Reshaping a nanobody against a conger eel CARD domain

The starting design was a 123-residue nanobody set against a largely helical surface of a CARD domain-containing protein from Conger conger.

Target: MAQHFIDRHRTALIQRVCDVTAILDRLLECGVVTQSGYDEIQAGNTKQDKMRKLLSGPIHSGGEIAKDALLEILQAQEPFLVEDLKPHKG

Starting nanobody: QVQLVESGGGLVQAGGSLRLSCAASGSIASINSMGWYRQAPGKERELVAAIADNGRTGYADSVKGRFTISRDNAKNTVYLQMNSLKPEDTAVYYCNFIVLTIRGRRLEFEEYWGKGTPVTVSS

A model of the two together, with the target as the first chain:
């Protein structure tokens, strides 16, 4: 069974996402992250800690819908990261 | 219906410059990301440059220092200034707009592509 892009690239997302706050704002607006979850994640000490909390918390618990939303946000906000992680055809 | 219209392509000698423009025709919601892709014959389309709604930019390694992306939100227009052009930059250049809209608690993702503008860099 193929893994979701978010699951397959967990480590790269933790290490390379630059603007976690912008991602969280969008996820709060669409309801993937609650206000209390947003506040807990923003309390993280580093970008990496925030991404770990995001991925292990609301993205994990929200299943495929949450993962799809995160991927769409990343395509808009981190297009080079997403493009670099996609497999090449030929 | 929204269509993206590219302009500014053409034939230029190596070392020259071109400025590409791409504008949305029609009514479009606030644009989250604008970008330029290129595709040379027989190759996969590649992301060249992108600019987010907060002004943050990114570039492919092959064009860093030579290309500059900018946007004009009032005109829903993206620009690509291409300097020190090389024959390797020869390709069809496509603009791409991404719109994220939230309706209720649903994220709607819309992606728009231009038809492409050819750029040829002669040696």
């Amino acid at each position: 069974m193929a893994q979701h892009f978010i699951d397959r690239h967990r480590t790269a997302l933790i290490q390379r996402v630059c603007d976690v706050t912008a991602i969280l704002d969008r996820l709060l607006e669409c309801g993937v992250v609650t206000q209390s979850g947003y506040d807990e994640i923003q309390a993280g000490n580093t970008k990496q800690d925030k991404m770990r909390k995001l991925l292990s918390g609301p993205i994990h618990s929200g299943g495929e819908i949450a993962k799809d939303a995160l991927l769409e946000i990343l395509q808009a906000q981190e297009p080079f990261l997403v493009e670099d992680l996609k497999p090449h055809k030929g | 219906q929204v269509q993206l219209v590219e302009s500014g392509g053409g034939l230029v000698q190596a070392g020259g410059s071109l400025r590409l423009s791409c504008a949305a025709s029609g009514s479009i919601a606030s644009i989250n990301s604008m970008g330029w892709y290129r595709q040379a014959p027989g190759k996969e389309r590649e992301l060249v440059a992108a600019i987010a709604d907060n002004g943050r930019t990114g570039y492919a390694d092959s064009v860093k220092g030579r290309f500059t992306i900018s946007r004009d939100n009032a005109k829903n227009t993206v620009y690509l200034q291409m300097n020190s052009l090389k024959p390797e930059d020869t390709a069809v250049y496509y603009c791409n707009f991404i719109v994220l809209t939230i309706r209720g608690r649903r994220l709607e993702f819309e992606e728009y592509w231009g038809k492409g503008t050819p750029v040829t860099v002669s040696s």

Residues are numbered sequentially along each chain, without an antibody scheme. Every reported effect rests on a computed assessment of a predicted structure, and nothing was measured.

The nanobody's CDR3 laid I98, L100, I102, L107 and F109 across the target's E29, C30, A69, E72, I73, Q75 and A76, and S33 in CDR1 also touched A76. In CDR2, D53 and R56 formed salt bridges with the target's R26 and E78. Framework residue L47 rested on the target's P79, F80 and E83, and E44 on its K89. Each mutant of the nanobody was made from, and compared with, the best design so far, the incumbent.

The first mutant, F109→R in CDR3, was predicted to bind more tightly and became the incumbent. Phenylalanine had simply rested against the target's E72 and Q75. Arginine kept that packing and added a salt bridge to E72 and a hydrogen bond to Q75. Its long stem and charged tip probably suited these polar neighbours better than an aromatic ring did.

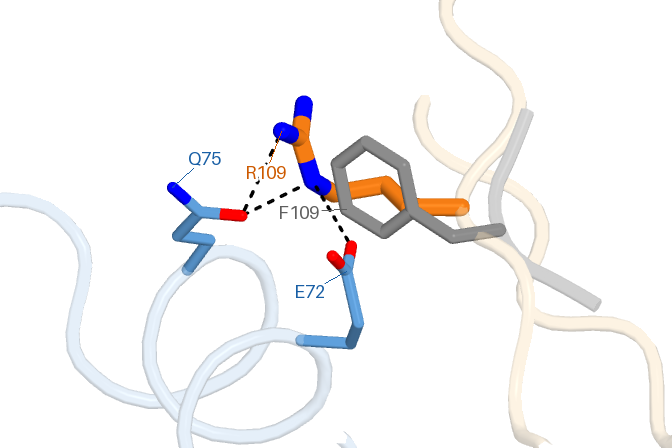
F109→R beside the target's E72 and Q75, with the old side chain gray, the new one orange and target residues blue. These views use one predicted model apiece and draw its polar contacts as dashes; a bond that most other predictions lack is treated as absent in the text.

With R106→S and R109→L, both in CDR3, predicted binding was far weaker. Leucine still lay against the target's E72 and Q75 but could make neither polar bond, and the nanobody's S33 lost its hold on the target's A76. R106 had only grazed the target, so the change at 109 seemed the likelier cause.

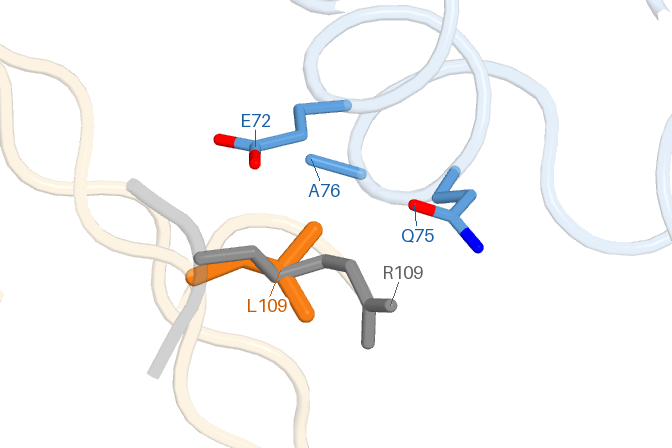
R109→L with the target's E72, Q75 and A76.

The CDR3 pair R105→I and L107→F was predicted to bind more weakly. Isoleucine settled on the target's I65, which arginine had only brushed. Phenylalanine kept leucine's contacts with the target's C30, A69 and I73 and also reached R26 and E72. The extra contact did not explain the loss, and neither replacement could be singled out.

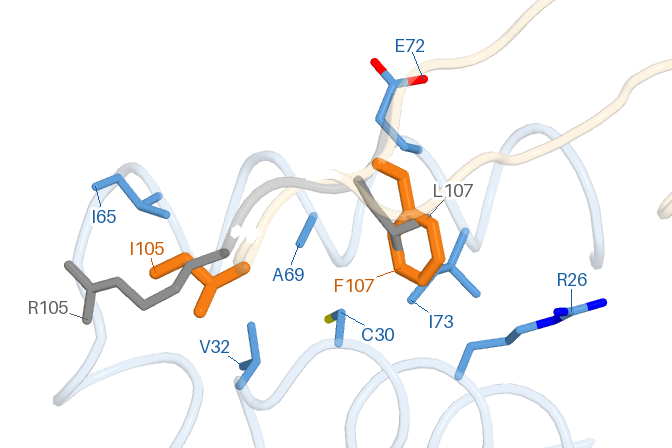
L107→F and R105→I among the target's R26, C30, I65, A69, E72 and I73.

Combining S33→T in CDR1 with A52→S in CDR2 left predicted binding about the same. Threonine preserved serine's hydrogen bond to the backbone of the target's A76, though not its packing there. Position 52 stayed at the fringe of the target's Q77. The incumbent was kept.

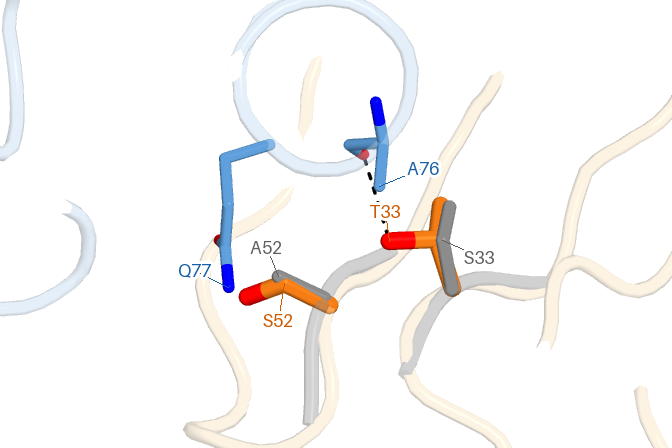
S33→T and A52→S near the target's A76 and Q77.

R56→S and Y59→F, in CDR2, made little predicted difference. Serine gave up arginine's salt bridges to the target's D19 and E78 and its hydrogen bond to the Q77 backbone, while the nanobody's N54 gained a hydrogen bond to Q77. Either ring at 59 merely skimmed the target's F80. The salt bridges may have been worth little, as often happens where water competes for the charges.

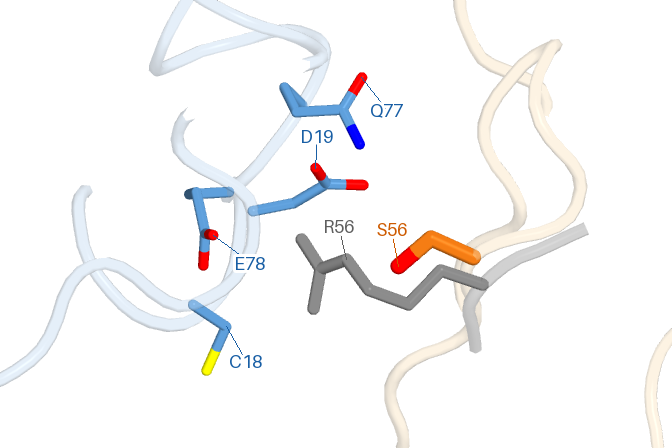
R56→S with the target's D19, Q77 and E78.

The single CDR3 replacement G104→R was predicted to bind more weakly. Glycine had sat just within reach of the target's C30, and arginine found no lasting partner. Nearby, the nanobody's L107 traded contact with the target's A69 for E72. The effect may have come through the shape of the loop.

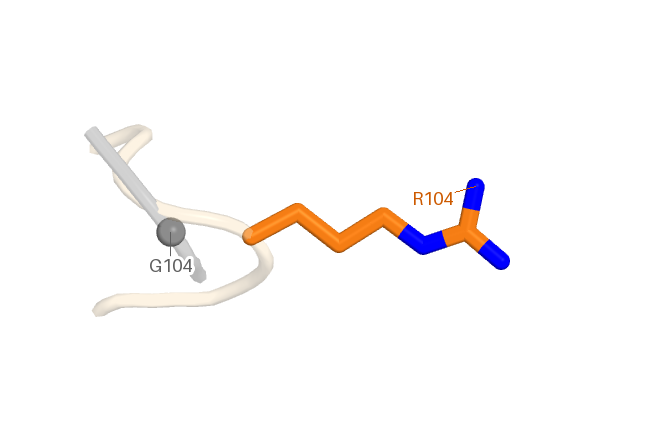
G104→R, with no target residue close enough to be drawn.

A mutant with N32→D in CDR1 and A52→V in CDR2 was predicted to bind more tightly, and both replacements were carried forward. Asparagine had only hovered near the target's R26, whereas aspartate formed a salt bridge with it. The larger valine packed against the target's Q77. Meanwhile the nanobody's D53 exchanged its own bridge to R26 for a hydrogen bond to Q77. Either new side chain, or both, could have supplied the gain.

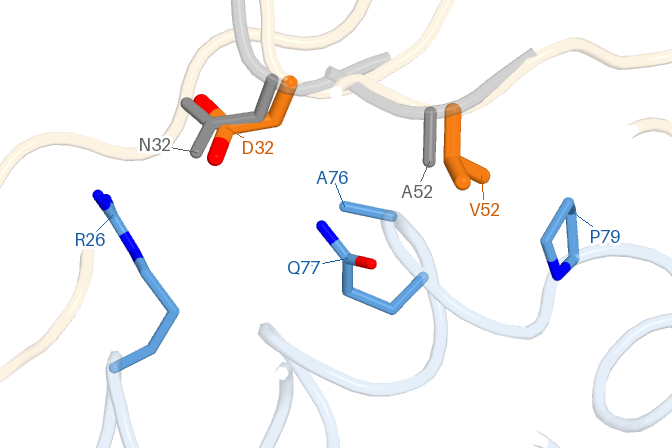
N32→D and A52→V with the target's R26, A76, Q77 and P79.

Predicted binding hardly moved with S33→M in CDR1 and R106→S in CDR3, so the incumbent stayed. Methionine gave up the hydrogen bond to the backbone of the target's A76 but stretched across both A76 and P79, perhaps an even trade. Position 106 remained marginal. Serine being tolerated there supported blaming R109→L for the earlier loss.

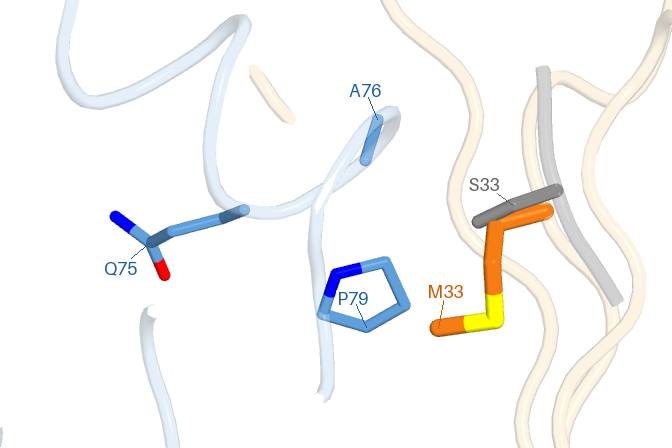
S33→M beside the target's Q75, A76 and P79.

L100→Q, alone in CDR3, was predicted to bind far more weakly. Leucine had packed against the target's E72, I73 and A76, with its backbone hydrogen-bonded to R26. Glutamine retained none of this and offered only a hydrogen bond to the E72 backbone. That was apparently poor compensation for losing close cover of the nonpolar I73 and A76.

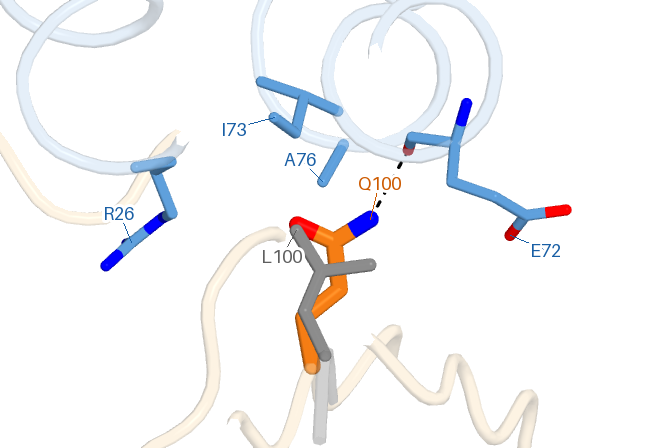
L100→Q among the target's R26, E72, I73 and A76.

For G58→V in CDR2 with R106→I in CDR3, the prediction was much weaker binding. Valine pressed on the target's F80, which glycine had scarcely reached, while isoleucine made no stable contact. The nanobody's L47 stopped packing on the target's E83, and D53 lost its bond to Q77. The added bulk at 58 may have shifted the fit, though the two replacements could not be separated.

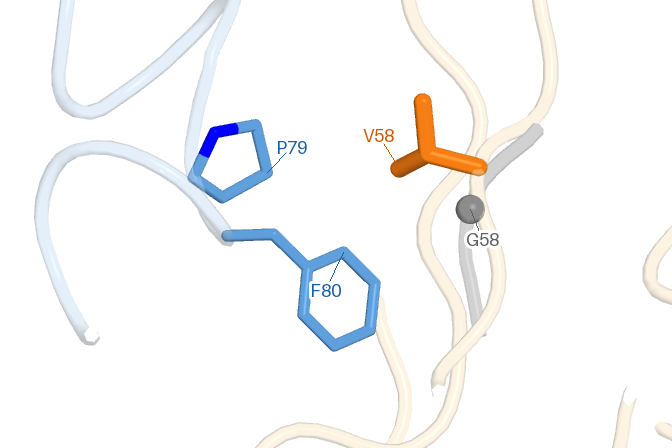
G58→V next to the target's P79 and F80.

Y59→R in CDR2 was predicted to bind about as well as the incumbent, which was retained. Arginine, like tyrosine and phenylalanine before it, only brushed the target's F80. Such indifference to both ring and charge suggested that this position contributed little.

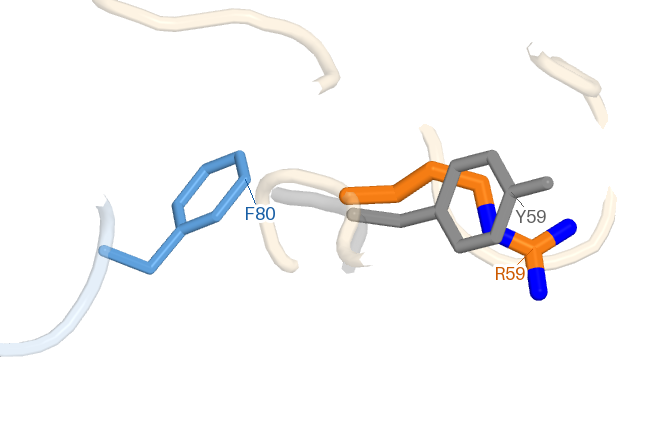
Y59→R near the target's F80.

D32→N in CDR1 together with G58→A in CDR2 weakened predicted binding. Restoring asparagine removed that position's salt bridge to the target's R26, although the nanobody's D53 took up the pairing again. Alanine packed on the target's F80 and, as with valine, the nanobody's L47 lost its packing on E83. The result fitted a useful D32, a need for glycine at 58, or both.

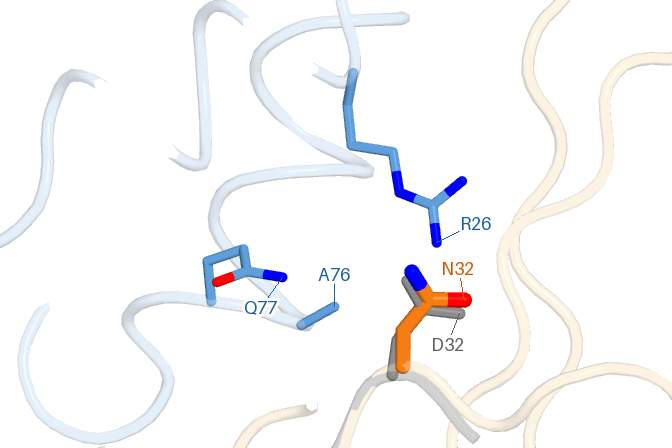
D32→N with the target's R26, A76 and Q77.

Pairing S33→M in CDR1 with G104→P in CDR3 gave tighter predicted binding and a new incumbent. Methionine again spanned the target's A76 and P79. Proline hardly touched the target's C30, but the neighbouring R105 gained a backbone-to-backbone hydrogen bond with it, and the nanobody's D53 rejoined the target's R26. Because methionine had made no difference alongside R106→S, proline may have helped by steadying the loop, but it was never tested alone.

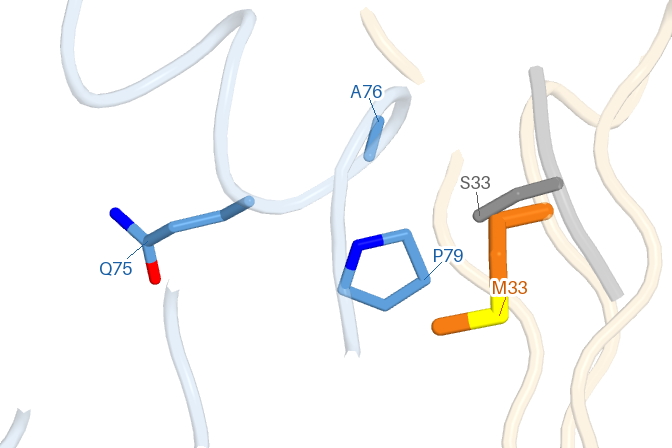
S33→M against the target's Q75, A76 and P79.

The CDR3 mutant with I102→Y and R106→L was predicted to bind far more weakly. Isoleucine had lain on the target's E29 and C30, whereas tyrosine touched R26 and E29 and left C30. Leucine at 106 had no consistent partner. The ring may have fitted poorly, though a hydrophobic side chain at 106 had now featured in both this loss and an earlier one.

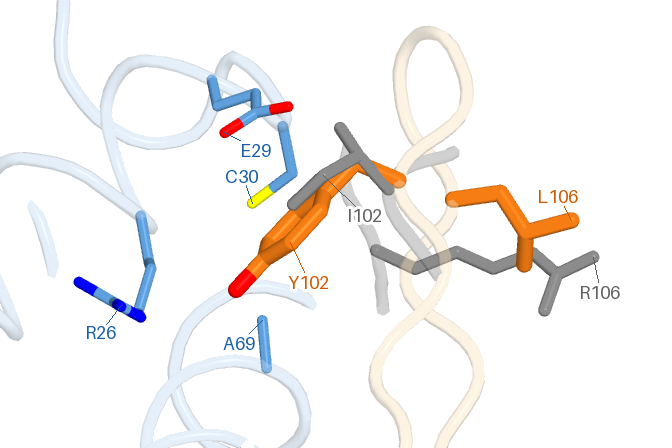
I102→Y and R106→L with the target's R26, E29, C30 and A69.

Predicted binding dropped sharply with M33→F in CDR1 and P104→T in CDR3. Phenylalanine covered the target's A76 and P79 as methionine had, and threonine stayed clear of the target. Backbone hydrogen bonds vanished between the nanobody's R105 and the target's C30, and between its L47 and the target's E83. This fitted a loop-shaping role for proline without excusing the bulkier ring at 33.

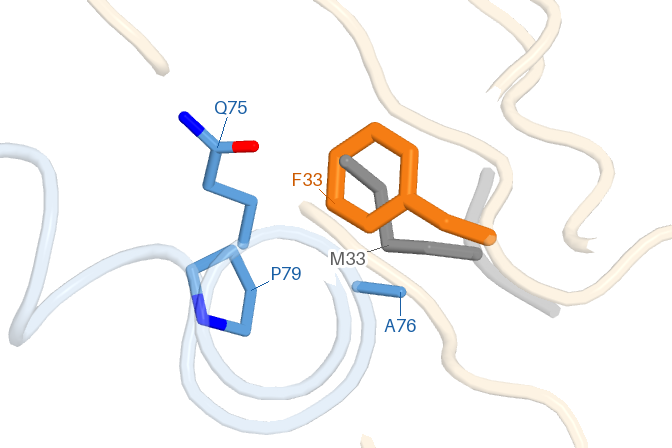
M33→F beside the target's Q75, A76 and P79.

I98→E and L107→R, both in CDR3, were predicted to make binding much weaker. Glutamate withdrew from the target's A76. Arginine gained a salt bridge to the target's E72 and kept A69, but abandoned R26 and I73. The nanobody's L100 also slipped off A76, and R105 lost its backbone bond to C30. Charges probably suited this nonpolar patch poorly, even with a salt bridge available.

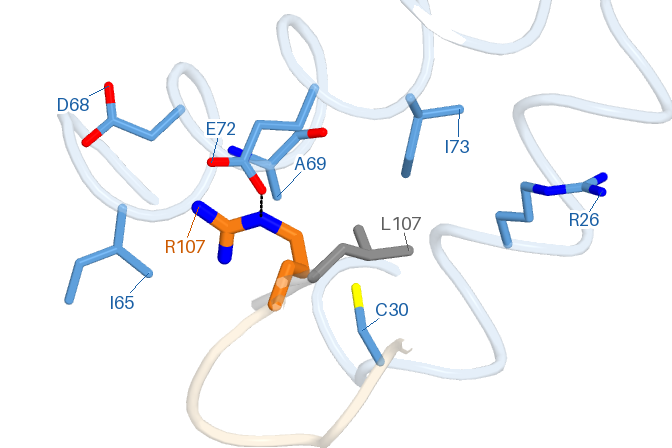
L107→R among the target's R26, C30, A69, E72 and I73.

With L100→H and L107→V in CDR3, predicted binding was essentially unchanged, and the incumbent stood. Histidine left the target's A76 but packed on E72 and I73 and hydrogen-bonded to both the side chain and backbone of E72. Valine held on to I73, swapping R26 and A69 for E72. Unlike glutamine, histidine still covered I73, which may explain why a polar residue was tolerated in this pairing.

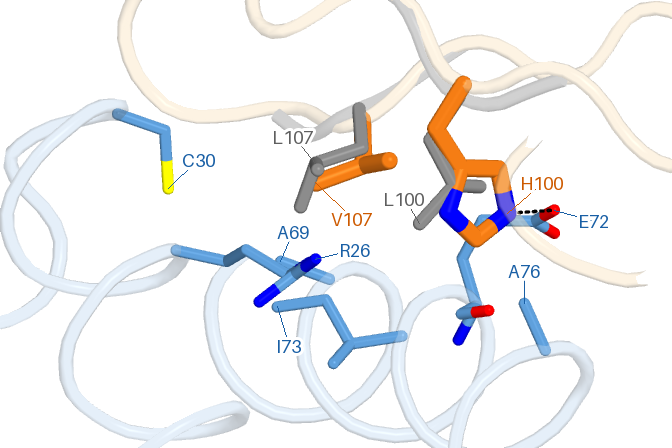
L100→H and L107→V with the target's R26, A69, E72, I73 and A76.

The best design overall carried N32→D, S33→M, A52→V, G104→P and F109→R. It was predicted to bind far more tightly than the start, with a confidently modelled interface.

Final nanobody: QVQLVESGGGLVQAGGSLRLSCAASGSIASIDMMGWYRQAPGKERELVAAIVDNGRTGYADSVKGRFTISRDNAKNTVYLQMNSLKPEDTAVYYCNFIVLTIRPRRLEREEYWGKGTPVTVSS

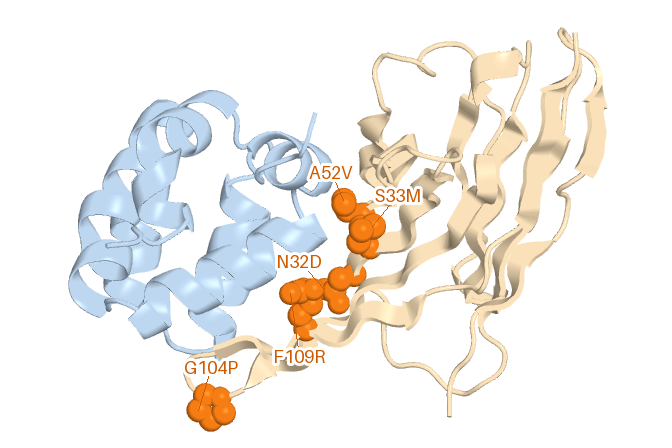
The whole final complex, with the target pale blue, the nanobody pale orange and side chains that differ from the start as orange spheres.

The predictions favored a binder that covered the target's C30, A69, I73 and A76 with medium-sized nonpolar side chains, here I98, L100, I102 and L107, and met the surrounding charges with opposite ones. The clearest single gain was arginine at 109, facing the target's E72 and Q75. Other favored features came in pairs: aspartate at 32 for the target's R26 with valine at 52 for its Q77, and methionine at 33 over its A76 and P79 with proline at 104 in the loop. The nanobody's L47 stayed on the target's F80 and E83, while positions 56 and 59 appeared forgiving.

The predictions argued against glutamine at 100 and arginine at 104. Less certainly, since these came with other replacements, they disfavored charges at 98 and 107, aromatic rings at 33, 102 and 107, hydrophobic residues at 106, and anything larger than glycine at 58. An extra contact or salt bridge was no guarantee of tighter predicted binding, especially when it came at the expense of packing on the target's I73 and A76.